# Fitting a nanobody to a Tfx family DNA-binding protein

Let's begin with the surface that our nanobody covered: a short strand, two stretches of loop and one side of a helix, with nonpolar side chains lying close to charged ones. That surface belongs to our target, a Tfx family DNA-binding protein from Methanocella.

Here is the target sequence: MRADEKDMLLTSKQIEVLRMKKKGMTQAEIARQLKTTRGNICIIESTALKNVEKARNTLKFFKAMEAPVWITVAPGTDLYDVPPLVYKEADRKKIKIALDSAMIVVKLKTEAQDRIQHRVTVGEIDVSVDEQGNVNIR

And here is the nanobody we started from: QWQLVESGGGLVQAGGSLRLSCTASGFTFSDHGMGWYRQTAGNEREWVAAISRSGIPVYADSVKGRFTISRDNAKNTVYLQMNSLKPEDTAVYYCAAWSPITGEMSWGQGTPVTVSS

Predicted complex (target, then binder):
Amino acid sequence: MRADEKDMLLTSKQIEVLRMKKKGMTQAEIARQLKTTRGNICIIESTALKNVEKARNTLKFFKAMEAPVWITVAPGTDLYDVPPLVYKEADRKKIKIALDSAMIVVKLKTEAQDRIQHRVTVGEIDVSVDEQGNVNIR
Amino acid sequence: QWQLVESGGGLVQAGGSLRLSCTASGFTFSDHGMGWYRQTAGNEREWVAAISRSGIPVYADSVKGRFTISRDNAKNTVYLQMNSLKPEDTAVYYCAAWSPITGEMSWGQGTPVTVSS
């Protein structure tokens, strides 16, 4: 077992199946080699890919939690008051945001539209800025 | 520095009404959004209503049509008119102020509201 495989979310069987797929083997060929059914290989591969997606989402959440800029916008906030606040907080952390104010408003309207009514927020909106200056709305 | 003082809470029968007031001092009231939150024991604070610095009111779904938020900038006061009260509205009600300019949020001490069946 390689050292980097010891503490993984993927099982050893899942890793083995993914390596055989990377080598170009079909599910039927993998099943024959592992003395199991093609259906079982399909399940192993599908479960492995689901675990990879869960790991990606977990890491995204954790990185958002550690973002140097994290602003909670209260209900009753005018949407156009949000970009100046985001820029102020990013400037305090010496982070350059590539989006202009209009693009931040568009991002808010598209990603948090269920919490916006008549240019005013009707629920909490979290705005974070990572070290690279990427703005995330949750 | 910032002070938010709530008043108007108390005991009321289901179907009744109460009017909460929150008077602010120590900041420029007209620059702030104002809101009301409520909290029951063992639960997180829940947003109820807010009113933007320009006077646009917004409401949580659970109170829409029953509660009315308003502000009087001359008196540095925000109001919550609560009508058709239900036992589920029983909570401690907190006034909040939010500055979209500074990002600061301040809270009052809370005023208890009990709605008996």
């Amino acid at each position: 077992m390689r050292a980097d495989e010891k503490d993984m979310l993927l099982t050893s069987k899942q890793i083995e199946v993914l390596r055989m797929k990377k080598k170009g083997m079909t599910q039927a060929e993998i099943a024959r080699q592992l003395k199991t059914t093609r259906g079982n290989i399909c399940i192993i591969e599908s479960t492995a890919l689901k675990n990879v997606e869960k790991a990606r989402n977990t890491l995204k959440f954790f990185k958002a939690m550690e973002a140097p800029v994290w602003i909670t916008v209260a209900p009753g906030t005018d949407l156009y008051d949000v970009p100046p606040l985001v820029y102020k907080e990013a400037d305090r952390k010496k982070i350059k945001i590539a989006l202009d104010s209009a693009m931040i408003v568009v991002k808010l309207k598209t990603e948090a539209q269920d919490r916006i009514q008549h240019r005013v927020t009707v629920g909490e909106i979290d705005v974070s800025v990572d070290e690279q200056g990427n703005v995330n709305i949750r | 520095q910032w002070q938010l003082v709530e008043s108007g809470g108390g005991l009321v029968q289901a179907g009744g009404s109460l009017r909460l007031s929150c008077t602010a001092s120590g900041f420029t009231f007209s620059d702030h959004g104002m809101g009301w939150y409520r909290q029951t024991a063992g639960n997180e604070r829940e947003w109820v209503a807010a009113i933007s610095r320009s006077g646009i009111p917004v409401y949580a779904d659970s109170v829409k049509g029953r509660f009315t938020i308003s502000r009087d900038n001359a008196k540095n006061t925000v109001y919550l008119q609560m009508n058709s009260l239900k036992p589920e509205d029983t909570a401690v009600y907190y006034c909040a102020a939010w500055s979209p300019i500074t990002g600061e949020m301040s809270w009052g001490q809370g005023t208890p509201v009990t709605v008996s069946s």

Every structure was computed, and every effect reflects a model's rating of the predicted interface rather than a measurement. Each variant was made from the working design, meaning the best one up to that point, and compared with it. I'll number residues sequentially along each chain, without an antibody numbering scheme.

## 1. P100V

We began in the binder's CDR3 with P100V, and predicted binding was stronger. The proline had rested against the target's Asp81, and valine did the same, while the binder's Trp98 lost a hydrogen bond to the target's Thr77. Those contacts don't explain the gain, though removing proline's ring may have let the loop settle more comfortably. Val100 went into the working design.

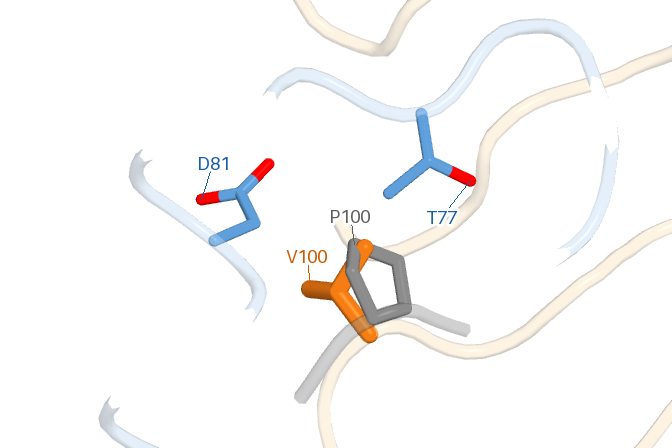
P100V beside the target's Thr77 and Asp81, with the old side chain in gray, the new one in orange and target residues in blue. In every panel, a dashed line is a polar contact in that particular model; the text goes by what most predictions agree on, which may be fewer bonds.

## 2. V58Q

Next came V58Q in CDR2, a change expected to hurt badly. Valine had nestled against the target's Val120 and Val122, whereas the glutamine variant could not be placed on the target with confidence. A longer, polar side chain probably suited that greasy patch poorly, and Val58 stayed.

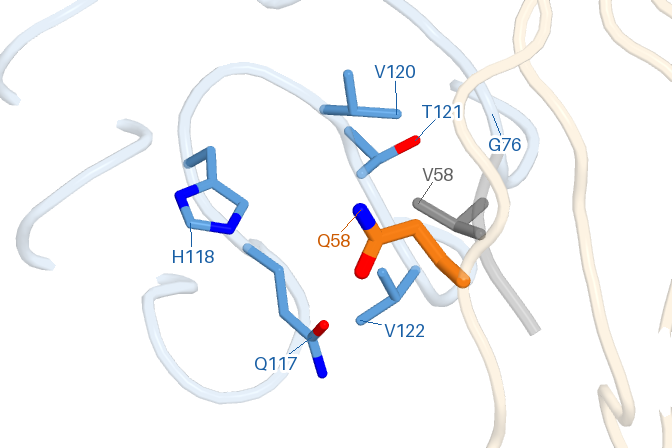
V58Q with the target's Val120, Val122 and neighboring residues.

## 3. V100M

Back in CDR3, V100M made predicted binding weaker. Methionine kept valine's contact with the target's Asp81 and also reached its Thr77. Notice that touching more of the target did not make a better design, perhaps because a long, flexible side chain is costly to hold still. The working design kept Val100.

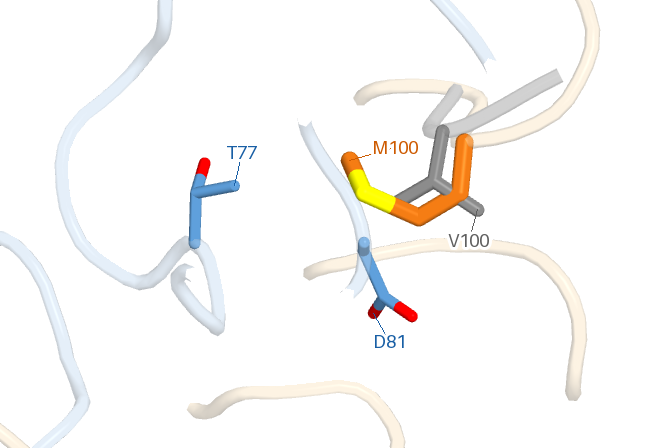
V100M next to the target's Thr77 and Asp81.

## 4. R53K

With R53K in CDR2, predicted binding was much weaker. Arginine had formed a salt bridge with the target's Asp81, and so did lysine, so the pairing alone can't account for the drop. My inference is that arginine's broad, flat guanidinium group offered a hydrogen-bonding geometry that lysine's amine could not match. Arg53 remained.

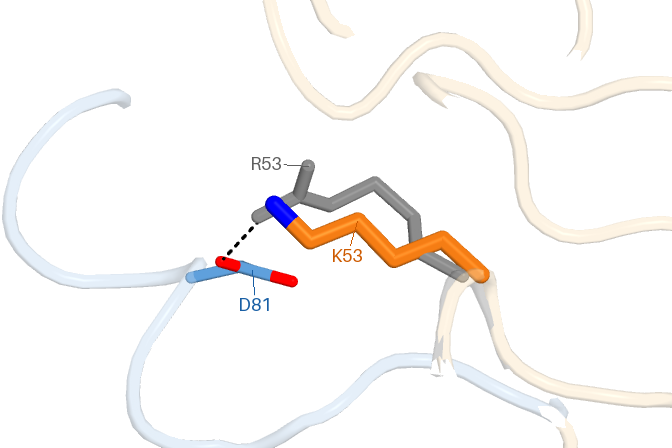
R53K and the target's Asp81.

## 5. I101K

The change I101K, in CDR3, was expected to help. Both isoleucine and lysine made a backbone hydrogen bond to the target's Lys88, so the contacts leave the improvement unexplained. Possibly this side chain faced water, where a polar group would be more at home than a purely oily one. Lys101 was carried forward.

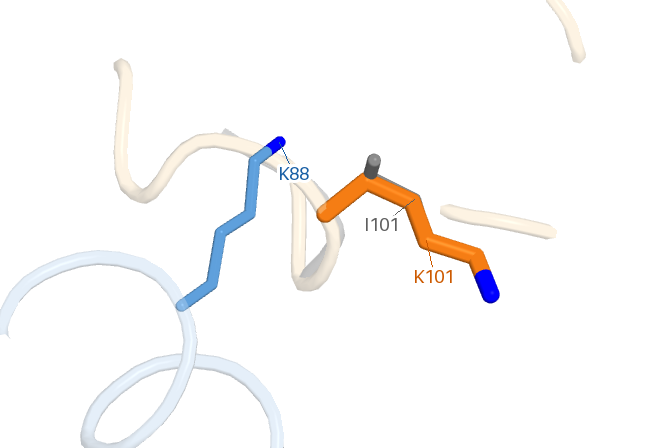
I101K near the target's Lys88.

## 6. G33V

In CDR1, G33V gave stronger predicted binding. Glycine, with no side chain, had only grazed the target's Gly76, while valine settled against both Gly76 and Thr77. It seems that a compact nonpolar group filled a gap beside this target loop. Val33 joined Val100 and Lys101 in the working design.

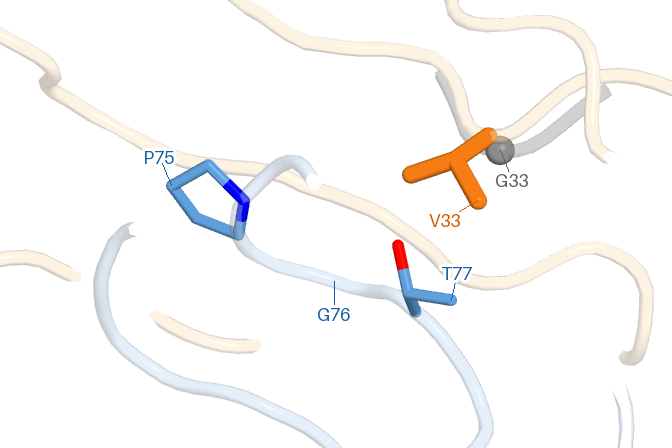
G33V alongside the target's Pro75, Gly76 and Thr77.

## 7. K101Q

We returned to CDR3 for K101Q, which left predicted binding about the same. Glutamine preserved the backbone hydrogen bond to the target's Lys88. Since a neutral residue did about as well as lysine, positive charge was probably not behind the earlier gain here. The working design retained Lys101.

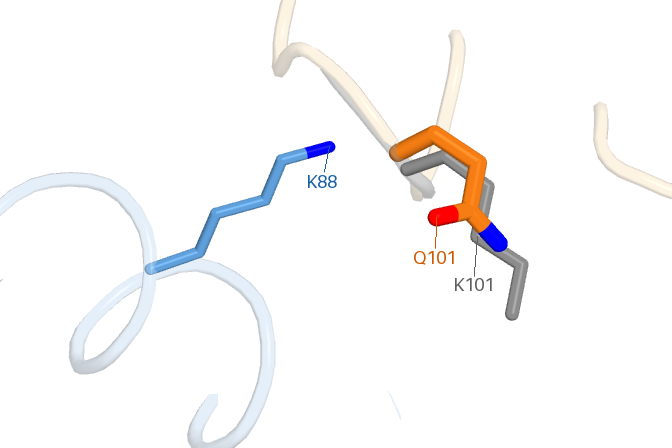
K101Q with the target's Lys88.

## 8. K101Y

At the same position, K101Y was expected to make little difference. The backbone bond to the target's Lys88 persisted even with an aromatic side chain. Lysine, glutamine and tyrosine differ in shape, but each has a polar tip that isoleucine lacks, which may be why they fared alike. Again Lys101 stayed.

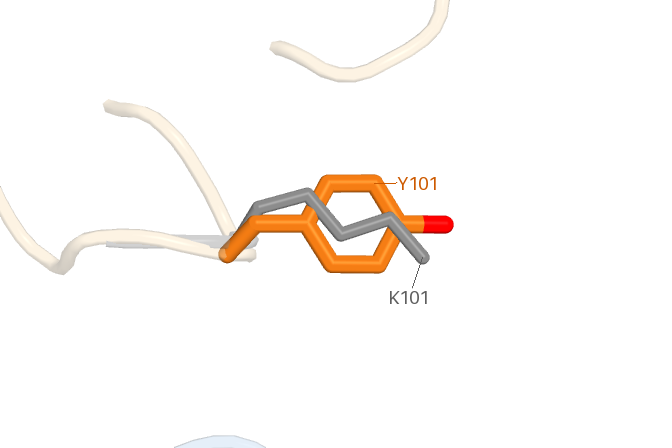
K101Y, with no target residue close enough to be drawn.

## 9. W98I

Elsewhere in CDR3, W98I left predicted binding far weaker. Consider what tryptophan had been doing: it hydrogen-bonded to the backbone of the target's Thr72 and lay across its Val73, Ala74, Thr77 and Leu85, spanning strand, loop and helix. Isoleucine reached only Ala74.

The binder's Val33 also lost touch with the target's Thr77, and a new contact between binder Ser52 and target Val120 evidently did not compensate. Being hydrophobic was apparently not enough here, and Trp98 was kept.

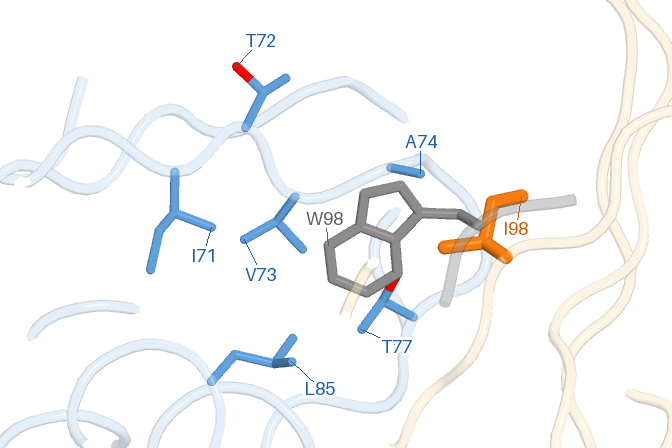
W98I among target residues including Thr72, Val73, Ala74, Thr77 and Leu85.

## 10. V58L

The CDR2 change V58L was expected to hurt a great deal. Leucine met the target's Val120 and Val122 just as valine had, and the binder's Trp98 even gained packing against the target's Thr72, so the contacts offer no clear cause. Taken with the glutamine result, this suggests a site that favored valine's short, branched shape. Val58 held its place.

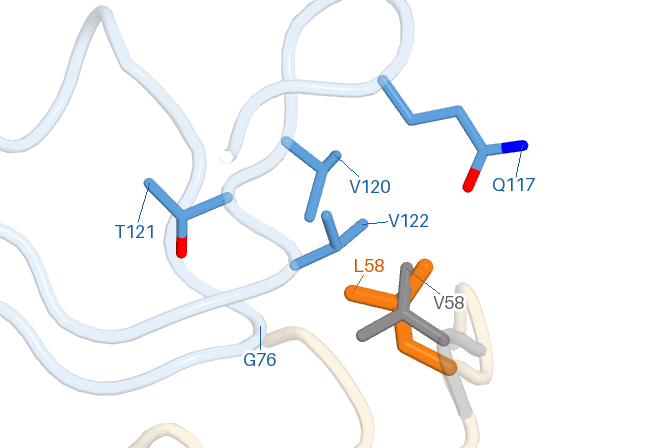
V58L with the target's Val120, Thr121, Val122 and nearby residues.

## 11. V33K

When CDR1 received V33K, predicted binding became much weaker. Valine had sat against the target's Gly76 and Thr77, but the lysine variant gave no reliable arrangement to inspect. I can only infer that a space suited to valine was a poor home for a long, charged side chain. We continued with Val33.

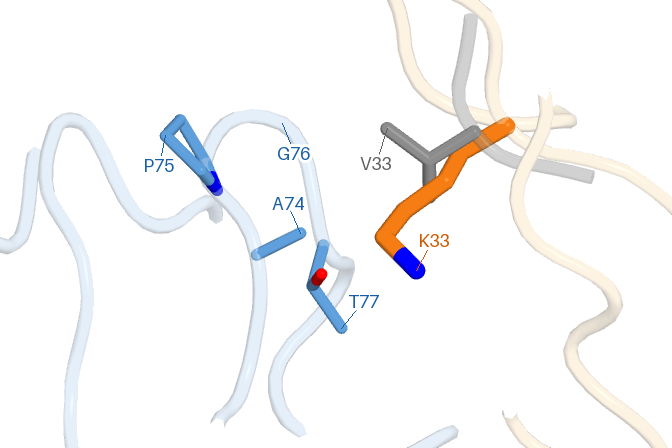
V33K beside the target loop from Ala74 to Thr77.

## 12. W98S

The next variant carried W98S in CDR3, and its predicted binding was weaker. Serine merely brushed the target's Ala74, giving up tryptophan's broad packing and its bond to the backbone of target Thr72. Curiously, the penalty was milder than with isoleucine, a difference the contacts don't explain. Trp98 remained in the working design.

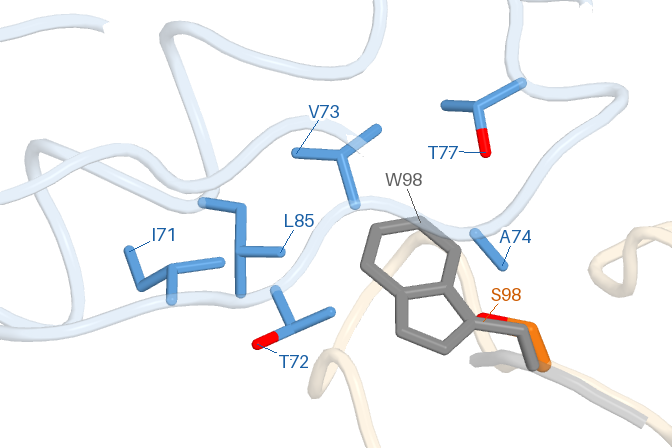
W98S with the target's Ile71 to Ala74, Thr77 and Leu85.

## 13. S52R

In CDR2, S52R was expected to hurt severely. Serine had scarcely reached the target's Gly76. Arginine pressed against the target's Gly76 and Val120 and formed a salt bridge with its Asp78.

But look at the cost to its neighbors. The binder's Val33, Ala50 and Ile56 lost their contacts with the target's Thr77, Pro75 and Val120, respectively. The bulky newcomer probably wedged the surfaces apart, and Ser52 was retained.

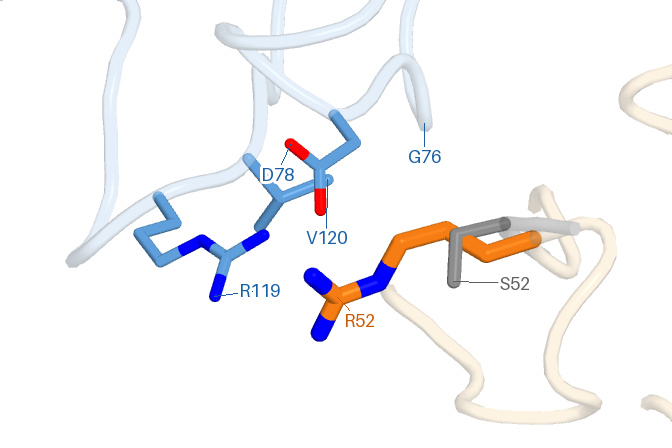
S52R amid the target's Gly76, Asp78, Arg119 and Val120.

## 14. W98Q

With W98Q in CDR3, predicted binding came out weaker. Glutamine hydrogen-bonded to the target's backbone at Thr72 and Ala74, and both it and the binder's Met105 leaned on that alanine. Gone, however, was tryptophan's packing on the target's Val73, Thr77 and Leu85. Hydrogen bonding apparently could not replace the wide aromatic surface, so Trp98 stayed.

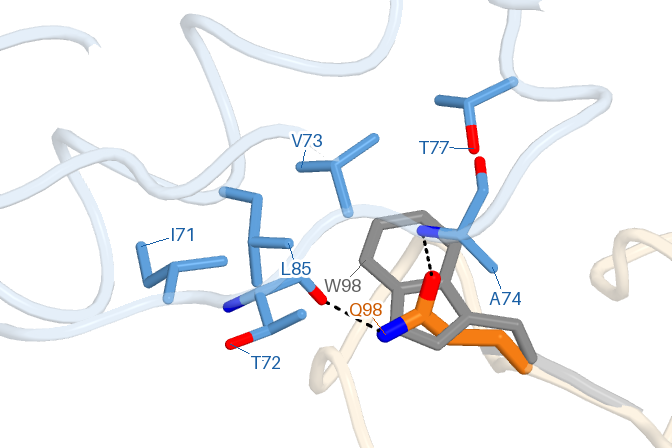
W98Q with target residues including Thr72, Ala74 and Leu85.

## 15. R53N

The change R53N, in CDR2, made predicted binding far weaker. Asparagine, short and neutral, hardly reached the target's Asp81, and the salt bridge disappeared. Recall that lysine had kept the bridge and still fared badly, so this site seemed to need arginine's shape as well as its charge. Arg53 was kept.

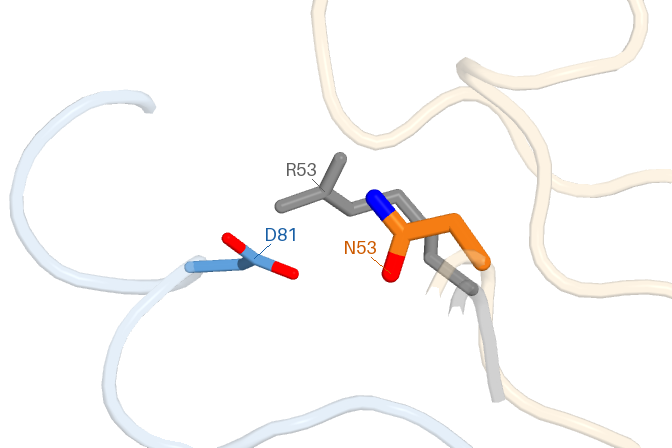
R53N opposite the target's Asp81.

## What this target wants from a binder

The best design overall combined G33V, P100V and I101K, and its predicted binding was far stronger than that of the start, with a confidently modelled interface.

Here is its sequence: QWQLVESGGGLVQAGGSLRLSCTASGFTFSDHVMGWYRQTAGNEREWVAAISRSGIPVYADSVKGRFTISRDNAKNTVYLQMNSLKPEDTAVYYCAAWSVKTGEMSWGQGTPVTVSS

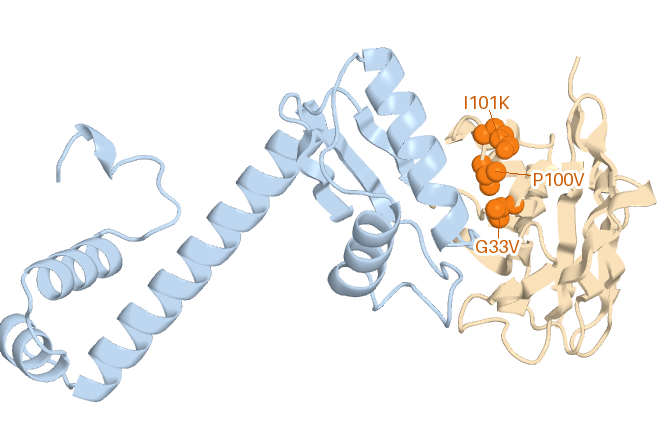
The whole final complex, with the target in pale blue, the binder in pale orange and the side chains changed by G33V, P100V and I101K as orange spheres.

So what should you take away? The predictions favored an interface carried by the binder's Trp98, Arg53 and Val58. That meant a broad aromatic ring able to bond to the backbone of target Thr72, an arginine paired with target Asp81, and a short, branched hydrophobe against target Val120 and Val122. The binder's framework Trp47 and CDR2 residues Ala50 and Ile56 added packing around the target's Pro75 and those valines, although they were never varied.

Around that core, the predictions favored compact valines at binder positions 33 and 100, and small serine over arginine at 52. Binder position 101, which bonded through its backbone, accepted each of the polar-tipped side chains tried.

They argued against replacing the binder's Trp98 or Arg53, and against longer side chains at its positions 33, 52, 58 and 100, even when a change looked conservative or added contacts. On this surface, the predictions favored side chains that fitted the available space and left the surrounding packing intact.